Designing a minibinder against a Rubritalea family 25 glycosyltransferase

The target was a glycosyltransferase family 25 protein (LPS biosynthesis protein) from Rubritalea, or possibly one domain of it.

Target sequence: MLRYNLITTQGSSRLRAAFEQAERLGYLERLMITCYPRLAEQFPDRPQQATELGNVGCFAAHRRAIENLHELGHEYAVVLEDDCVFASQMDCDAVIEGAILELNAHDPEWRCLNLGGCRFDQWVPGFRFYQQQVGGYTSRVRNMTTTHAMVYHIGRCQDLFQLWVPSYEEVLEAPDDFHLAGLGQDLWLSRQAGFYALNTPIAFQTGNDTTIGNLHQNIDQAITLTHQSFQLS

Starting binder sequence: MKSILDKPKRATIVFHENEDGDAYFEFSLEYPNSVLKFVVFYSAETGTITIYFERDEDSDLSEDVEEAFEIFEEIIEEVSEFFSR

Here is the predicted structure of the unmutated complex.
Amino acid sequence: MLRYNLITTQGSSRLRAAFEQAERLGYLERLMITCYPRLAEQFPDRPQQATELGNVGCFAAHRRAIENLHELGHEYAVVLEDDCVFASQMDCDAVIEGAILELNAHDPEWRCLNLGGCRFDQWVPGFRFYQQQVGGYTSRVRNMTTTHAMVYHIGRCQDLFQLWVPSYEEVLEAPDDFHLAGLGQDLWLSRQAGFYALNTPIAFQTGNDTTIGNLHQNIDQAITLTHQSFQLS
Amino acid sequence: MKSILDKPKRATIVFHENEDGDAYFEFSLEYPNSVLKFVVFYSAETGTITIYFERDEDSDLSEDVEEAFEIFEEIIEEVSEFFSR
């Protein structure tokens, strides 16, 4: 049985909607909440570093959620940020379990499955979006952004987060013109081995402000998700 | 808003703290027709607070979205205050 981990901050305006979604989709009683500190508010004299501080807090919470589920004996971690919206009639368990079964058969070393990320479609050399379909559920991808809905294979991901998530002290010591936000931890993660995404995304960001800055997704992607369904055969 | 201390018939709270400053709370709150069981974990390394309900035979508070939200919000606030001192 999958446990859903909701990443949030104290006083988040998005938390109530995330709970209503969990009840509507049937995972409320299996919900785990991970609340991370608002690091940017602790350093208000460092406005140039606010985005990176938010990134550190958010990805430290992803790591903590994985570690907590490991200690509880789970094999997979579903991790949602509080701005994640699923389609109103989505059977999330069925889609995720079908995708996991497909990935286990295809790649015994898979690590990450993105449920609703965006392609990184910028002119930066070496960062071209790549997609190669595996089967009916999933594709191997590279250069994808956003982590509002992720599935991790717990045993294969723990060292991965230790290699990338800098401490907030490291962020505070970085030069002001350092471009951590340009290659955020989401893009870095999507370039690692064993990163996959759903062929048909089932999750999107609401477009509300986040602690990671002003990342917004096109509402048209959300509408598209409600008209698409996986066919379980 | 409903307090997590709101008049149970019986409350059991187990608290552990390790040498690293991590803290672990196990709550079991018995009401006339239900039991609310949940865990709170504080990570000293990251400052994160983790909250989850343990499964019980009564599908009581975790199925009511408004009640679940109020409980989580209150726990987050109280635990944050406890560790911010």

All structures and binding outcomes here were computed, and none was measured.

1. The short version for G47N/I49Y/E63D: likely much worse binding than the starting design. Ile49, in the binder's fourth strand, had made a backbone hydrogen bond with target Cys35. Binder Gly47 had only grazed target Cys35 and Pro37, as had loop residue Glu63 with target Glu23. The variant could not be placed reliably on the target. Extra bulk may have disturbed the strand pairing, but no single substitution could be blamed.

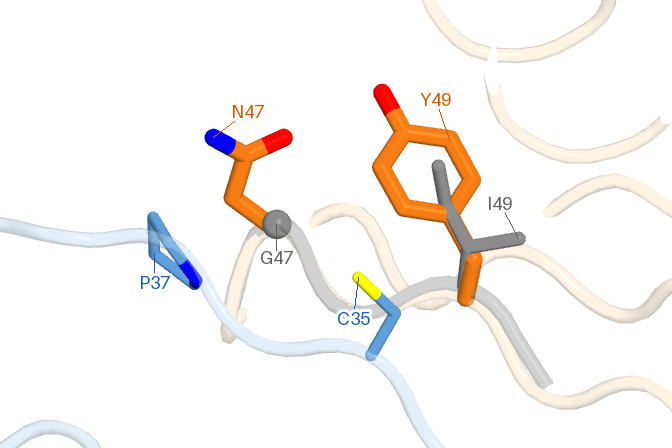
Close-up of I49Y and G47N near target Cys35 and Pro37, with old side chains gray, new ones orange and target residues blue. Each close-up shows one of several predicted models, with close polar atoms joined by dashes; the discussion ignores those that don't recur across predictions.

2. The interaction between the target and the F41L/E45K/I49L/E77F variant was predicted to suffer. In the starting design, Phe41 lay against target Arg64, loop residue Glu45 formed a salt bridge with target Arg63, and Glu77 brushed target Gln10. No dependable complex emerged for the variant. A lysine facing arginine could have turned attraction into repulsion, although the strand-pairing position 49 also changed.

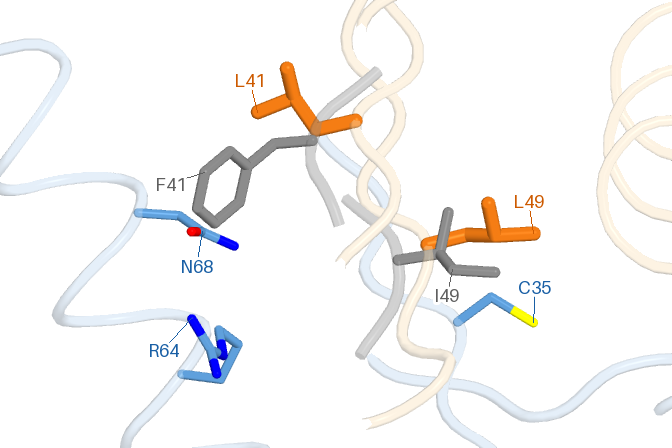
I49L and F41L beside target Cys35, Arg64 and Asn68.

3. Taken as a pair, T46D/I51V appeared to favor predicted binding strongly. Binder Thr46 had rested on target Ala60, whereas Asp46 formed a salt bridge with target Arg64, which binder Glu45 now reached too. In the fourth strand, Val51 kept the backbone hydrogen bond to target Ile33. An acidic loop facing the arginines of a target helix was the most plausible explanation, though neither substitution was tested alone. This variant became the current lead.

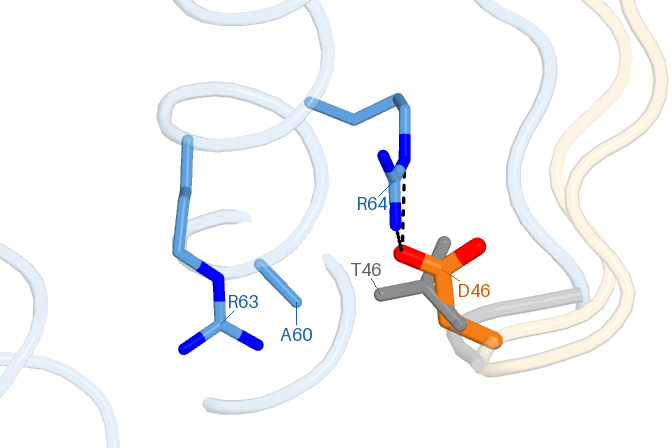
T46D with target Ala60, Arg63 and Arg64.

4. The F41L/L61F/F72T variant was compared with the current lead, and its modelled binding was judged better. In a binder loop, Phe61 gave up leucine's backbone hydrogen bond to target Glu29 but packed against both that residue and target Leu28. Thr72, in the binder helix, still met target Phe19 and Ile33, while Leu41 touched target Asn68 more lightly than phenylalanine had. Binder Ala68 also gained contact with target Phe19, so broader hydrophobic coverage may have helped. All three substitutions were carried forward.

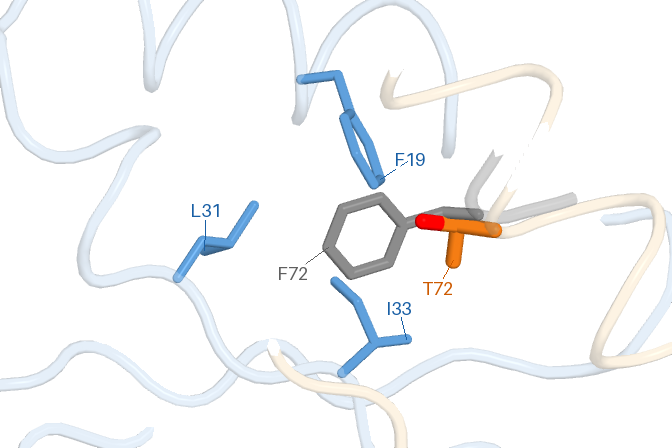
F72T among target Phe19, Leu31 and Ile33.

5. The short version for L41F/E66H: binding was predicted to be worse. Glu66 in the binder helix had formed a salt bridge with target Arg16, whereas the mostly neutral histidine only skimmed target Glu23. The restored Phe41 found no lasting contact, and binder Glu45 lost its bridge to target Arg63. Weaker charge pairing was a reasonable explanation, and the variant was dropped.

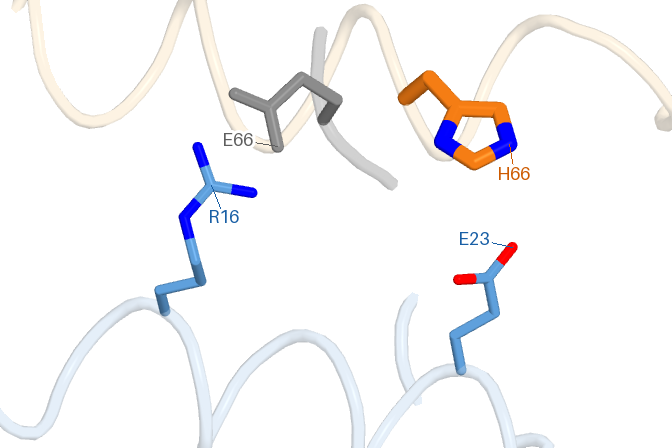
E66H with target Arg16 and Glu23.

6. The computed interaction between the target and the I49V/T50E/R55Y variant suffered badly. Binder Thr50 had packed against target Met32 and hydrogen-bonded to target Asn68, and loop residue Arg55 had paired with target Glu29. The variant's placement was too uncertain to read new contacts. Putting a carboxylate into the packed strand interface could have been costly, as could altering Ile49 beside it.

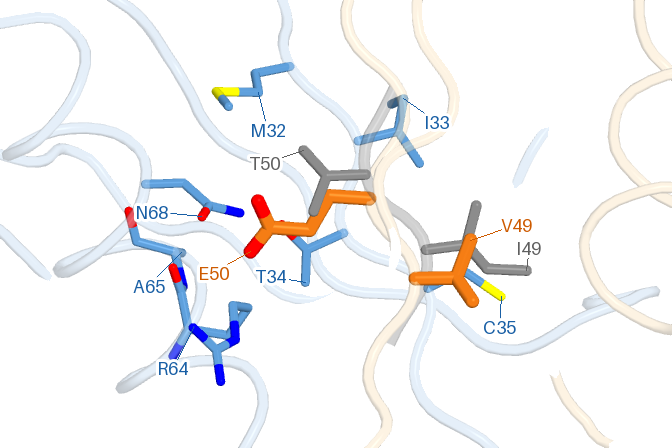
T50E and I49V laid onto the earlier design's pose, near target Met32, Thr34, Cys35 and Asn68.

7. Taken together, F61L/I76W appeared to disfavor modelled binding strongly. In the binder helix, Ile76 had touched target Gln10 and Cys35, while tryptophan spread across target Thr8, Leu15, Ile33 and Cys35. However, binder positions 61 and 65 both lost target Leu28, and binder Thr72 lost target Ile33. The large indole may have displaced the helix, or removing Phe61 may have been the main cost. Wider contact at one position did not ensure a better design.

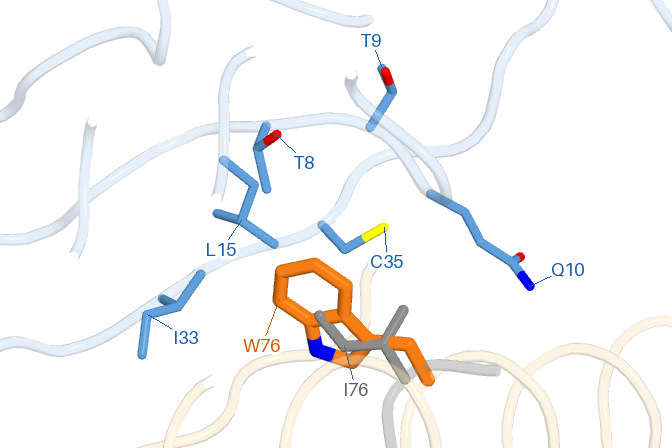
I76W among target Thr8, Gln10, Leu15, Ile33 and Cys35.

8. Against the current lead, the predicted binding of S34K/A68L/F69L/I76F was judged better. Along the binder helix, Leu68 reached target Leu28 as well as Phe19, and Leu69 kept phenylalanine's contacts with target Leu15, Arg16 and Phe19. Phe76 exchanged target Gln10 for the nonpolar Ile33 while staying on Cys35. Binder Glu73 newly met target Leu15, and binder position 34 made no lasting contact before or after. The redistributed bulk probably fitted this hydrophobic surface better, and all four substitutions entered the current lead.

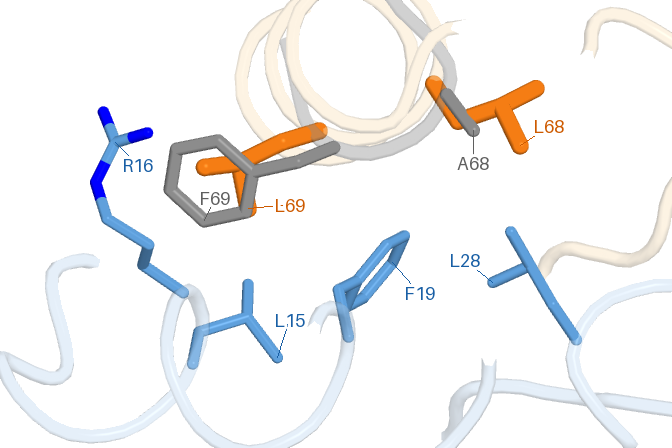
F69L and A68L against target Leu15, Arg16, Phe19 and Leu28.

9. The short version for V65I/F82Y: likely no change in computed binding. Ile65, in the binder helix, kept valine's contacts with target Phe19 and Glu23 and added target Glu20. Binder position 82 had no consistent partner with either ring. A little more hydrocarbon against a glutamate presumably offered little, and the current lead stayed.

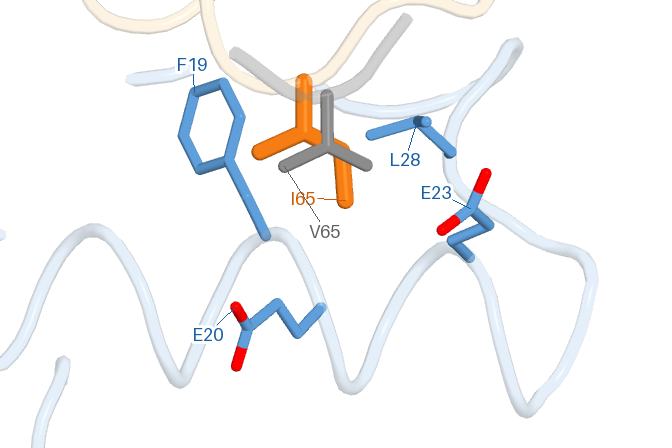
V65I beside target Phe19, Glu20, Glu23 and Leu28.

10. The interaction between the target and the S43K/E66D variant was predicted to be essentially unaffected. Ser43, in the binder's third strand, had hydrogen-bonded to target Arg64. Lysine still packed there but brought like charges together, and binder Glu45 lost its bridge to target Arg63. The shorter Asp66 preserved the salt bridge with target Arg16. The contacts did not explain why the losses cost so little, and neither substitution was kept.

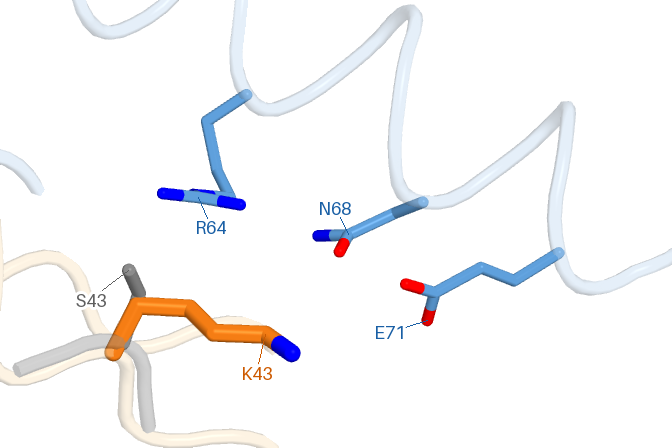
S43K with target Arg64, Asn68 and Glu71.

11. As a pair, Y52A/V65K appeared to disfavor predicted binding. Tyr52, in the binder's fourth strand, had covered target Met32 and Leu72, but alanine reached only Met32. Lys65 gained a salt bridge with target Glu23 while leaving target Phe19, and binder Phe61 came away from target Leu28 and Glu29. The new ion pair seemingly could not repay the lost hydrophobic packing.

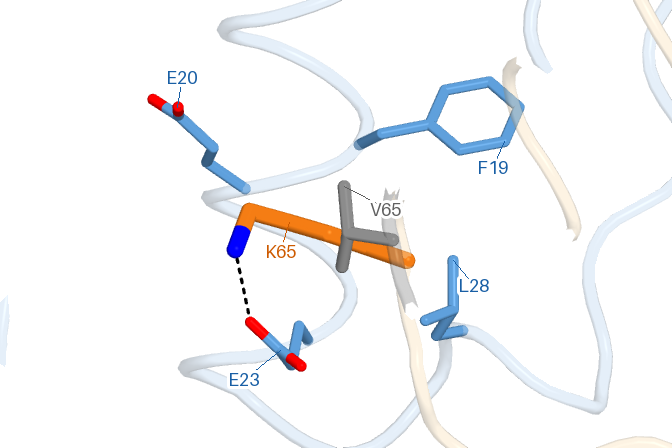
V65K near target Phe19, Glu20, Glu23 and Leu28.

12. The R10K/N18D/S43K variant was set against the current lead, and its modelled binding was judged equivalent. Positions 10 and 18, in the binder's first strand, had no persistent target contact either way. Lys43 again sat near target Arg64 without serine's hydrogen bond, but now bridged to target Glu71. Binder Leu41 lost target Asn68, and binder Glu45 lost its bridge to target Arg63. Nothing was carried forward.

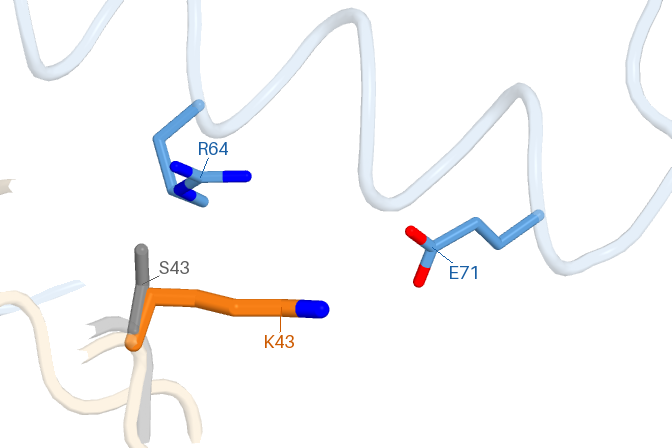
S43K with target Arg64 and Glu71.

13. The short version for T12E/S43K: no real change in binding was expected. Binder position 12, also in the first strand, engaged the target in neither form. Lys43 again replaced the hydrogen bond to target Arg64 with a salt bridge to target Glu71, and binder Leu41 slipped off target Asn68. The bridge from binder Glu45 to target Arg63 survived this time, with no evident benefit.

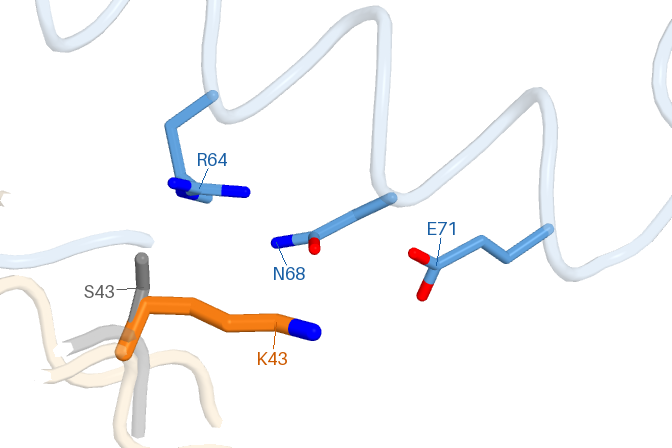
S43K alongside target Arg64, Asn68 and Glu71.

14. The modelled interaction between the target and the I4V/S43K/E66D variant was about the same as for the current lead. Binder loop position 4 had no regular partner before or after, and Asp66 held the bridge to target Arg16. Lys43 lay against target Arg64 without bridging to Glu71. Similar outcomes with and without that bridge suggested that it mattered little.

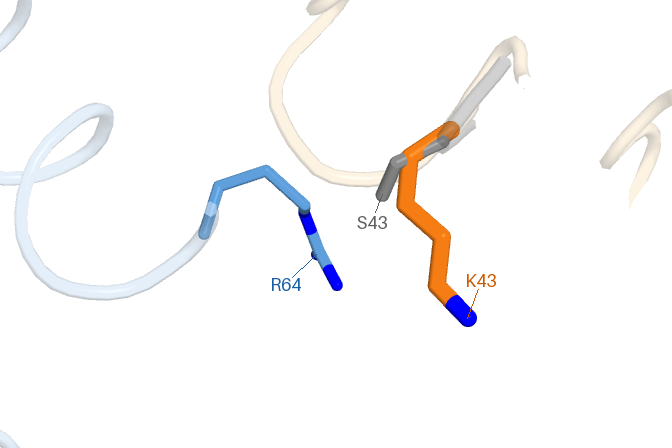
S43K next to target Arg64.

15. Taken as a set, T48D/I49A/E66P/F76W appeared to disfavor computed binding heavily. Binder Thr48 had nestled against target Thr34, Tyr36 and Arg64, next to the strand-pairing Ile49. No trustworthy arrangement was found for the variant, leaving several suspects. Aspartate and alanine suit strands less well than the β-branched residues they replaced. Proline could not bridge to target Arg16 and may have distorted the helix, while tryptophan may have crowded target Ile33 and Cys35.

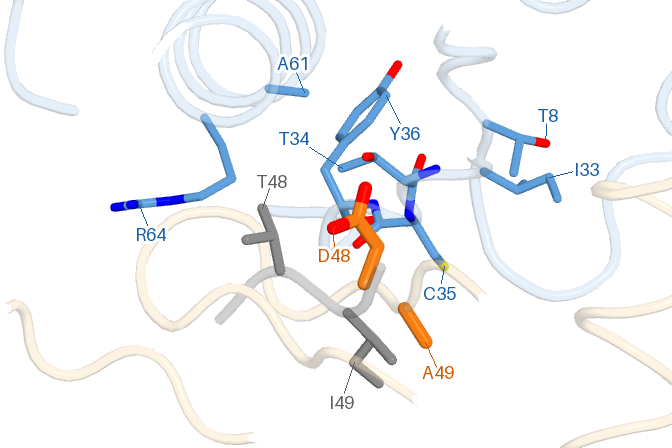
T48D and I49A laid onto the earlier design's pose, near target Thr34, Cys35, Tyr36 and Arg64.

16. When G47F/T50Y/T72L was compared with the current lead, its predicted binding was judged far worse. Phe47 reached target Pro37, Leu39 and Tyr168, where glycine had hardly made contact. Tyr50 traded threonine's hydrogen bonds to target Thr34 and Asn68 for packing and a bond to target Asn5. Leu72 stayed on target Phe19 and Ile33, but binder Glu73 lost target Leu15 and binder Phe76 lost target Ile33. Bulk on the strand may have shifted the helix, though the contacts did not clearly explain so large a drop.

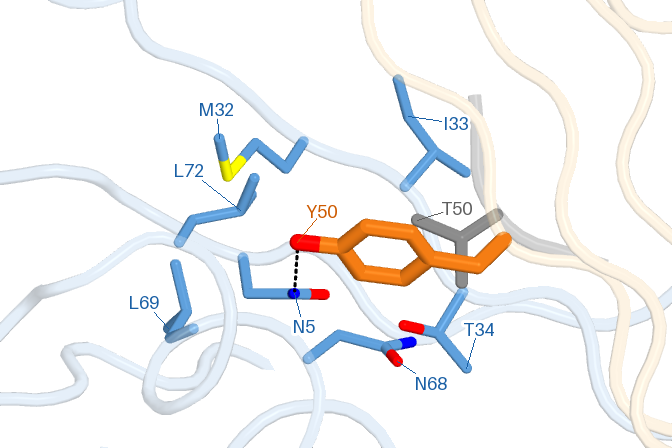
T50Y among target Asn5, Met32, Thr34 and Asn68.

17. The short version for V35I/R55D: likely no change in predicted binding. Binder position 35, in the third strand, had no stable target contact with either residue. Asp55 gave up arginine's salt bridge with target Glu29 and found no replacement, which suggested that this loop's ion pair contributed little. The current lead was retained.

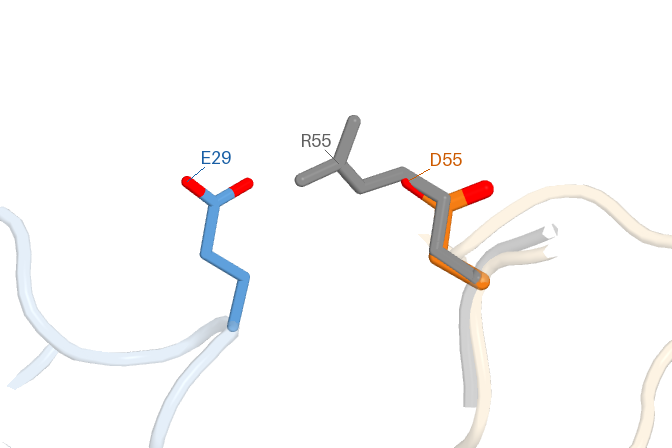
R55D near target Glu29.

18. The interaction between the target and the E45N/V51A/Y52F/V65F variant was predicted to suffer greatly. Asn45 lost the salt bridges to target Arg63 and Arg64, and Phe65 lay on target Glu20 and Glu23, having left Phe19. Ala51 kept the backbone bond to target Ile33, and Phe52 still covered target Met32 and Leu72. The contacts pointed to binder positions 45 and 65, although alanine could also have weakened the strand.

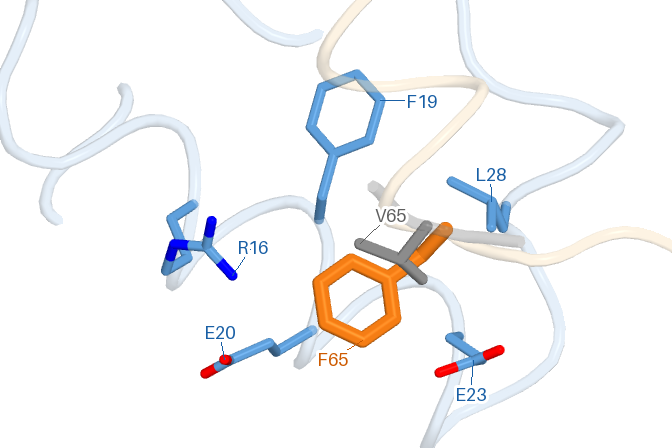
V65F with target Arg16, Phe19, Glu20, Glu23 and Leu28.

The best design overall was variant 8, predicted to bind far better than the start and modelled with a confident interface. It carried S34K/F41L/T46D/I51V/L61F/A68L/F69L/F72T/I76F.

Final binder sequence: MKSILDKPKRATIVFHENEDGDAYFEFSLEYPNKVLKFVVLYSAEDGTITVYFERDEDSDFSEDVEELLEITEEIFEEVSEFFSR

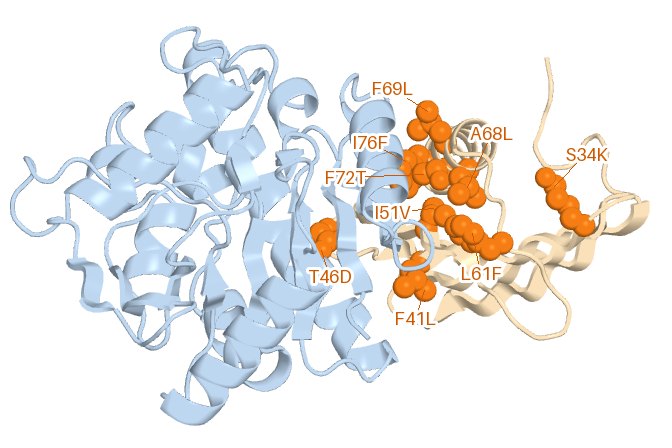
The whole final complex, with the target pale blue, the binder pale orange and side chains that differ from the start as orange spheres.

Since substitutions always came in groups, the preferences at individual positions are inferences. The predictions favored a binder strand whose positions 49 and 51 paired with the backbone of target Cys35 and Ile33. The preferred strand had Gly47, then the β-branched Thr48, Ile49, Thr50 and Val51, with an aromatic ring at 52 over target Met32 and Leu72. Just before it, acidic side chains at binder positions 45 and 46 complemented target Arg63 and Arg64.

Over target Leu15, Phe19, Leu28, Ile33 and Cys35, the predictions favored a mostly nonpolar binder surface of well-matched size: Phe61, valine or isoleucine at 65, leucines at 68 and 69, Thr72 and Phe76. Either acid at binder position 66 could pair with target Arg16, while binder positions 43 and 55 tolerated the charge changes tried.

The predictions went against variants that removed the acid at 45 or 66, replaced Ile49, put bulky or charged residues at 47, 48 or 50, or placed tryptophan at 76. They also disfavored variants with lysine or phenylalanine at 65, both of which lost target Phe19. New contacts were a poor guide on their own, so check whether the strand pairing and the neighboring hydrophobic packing survive each substitution.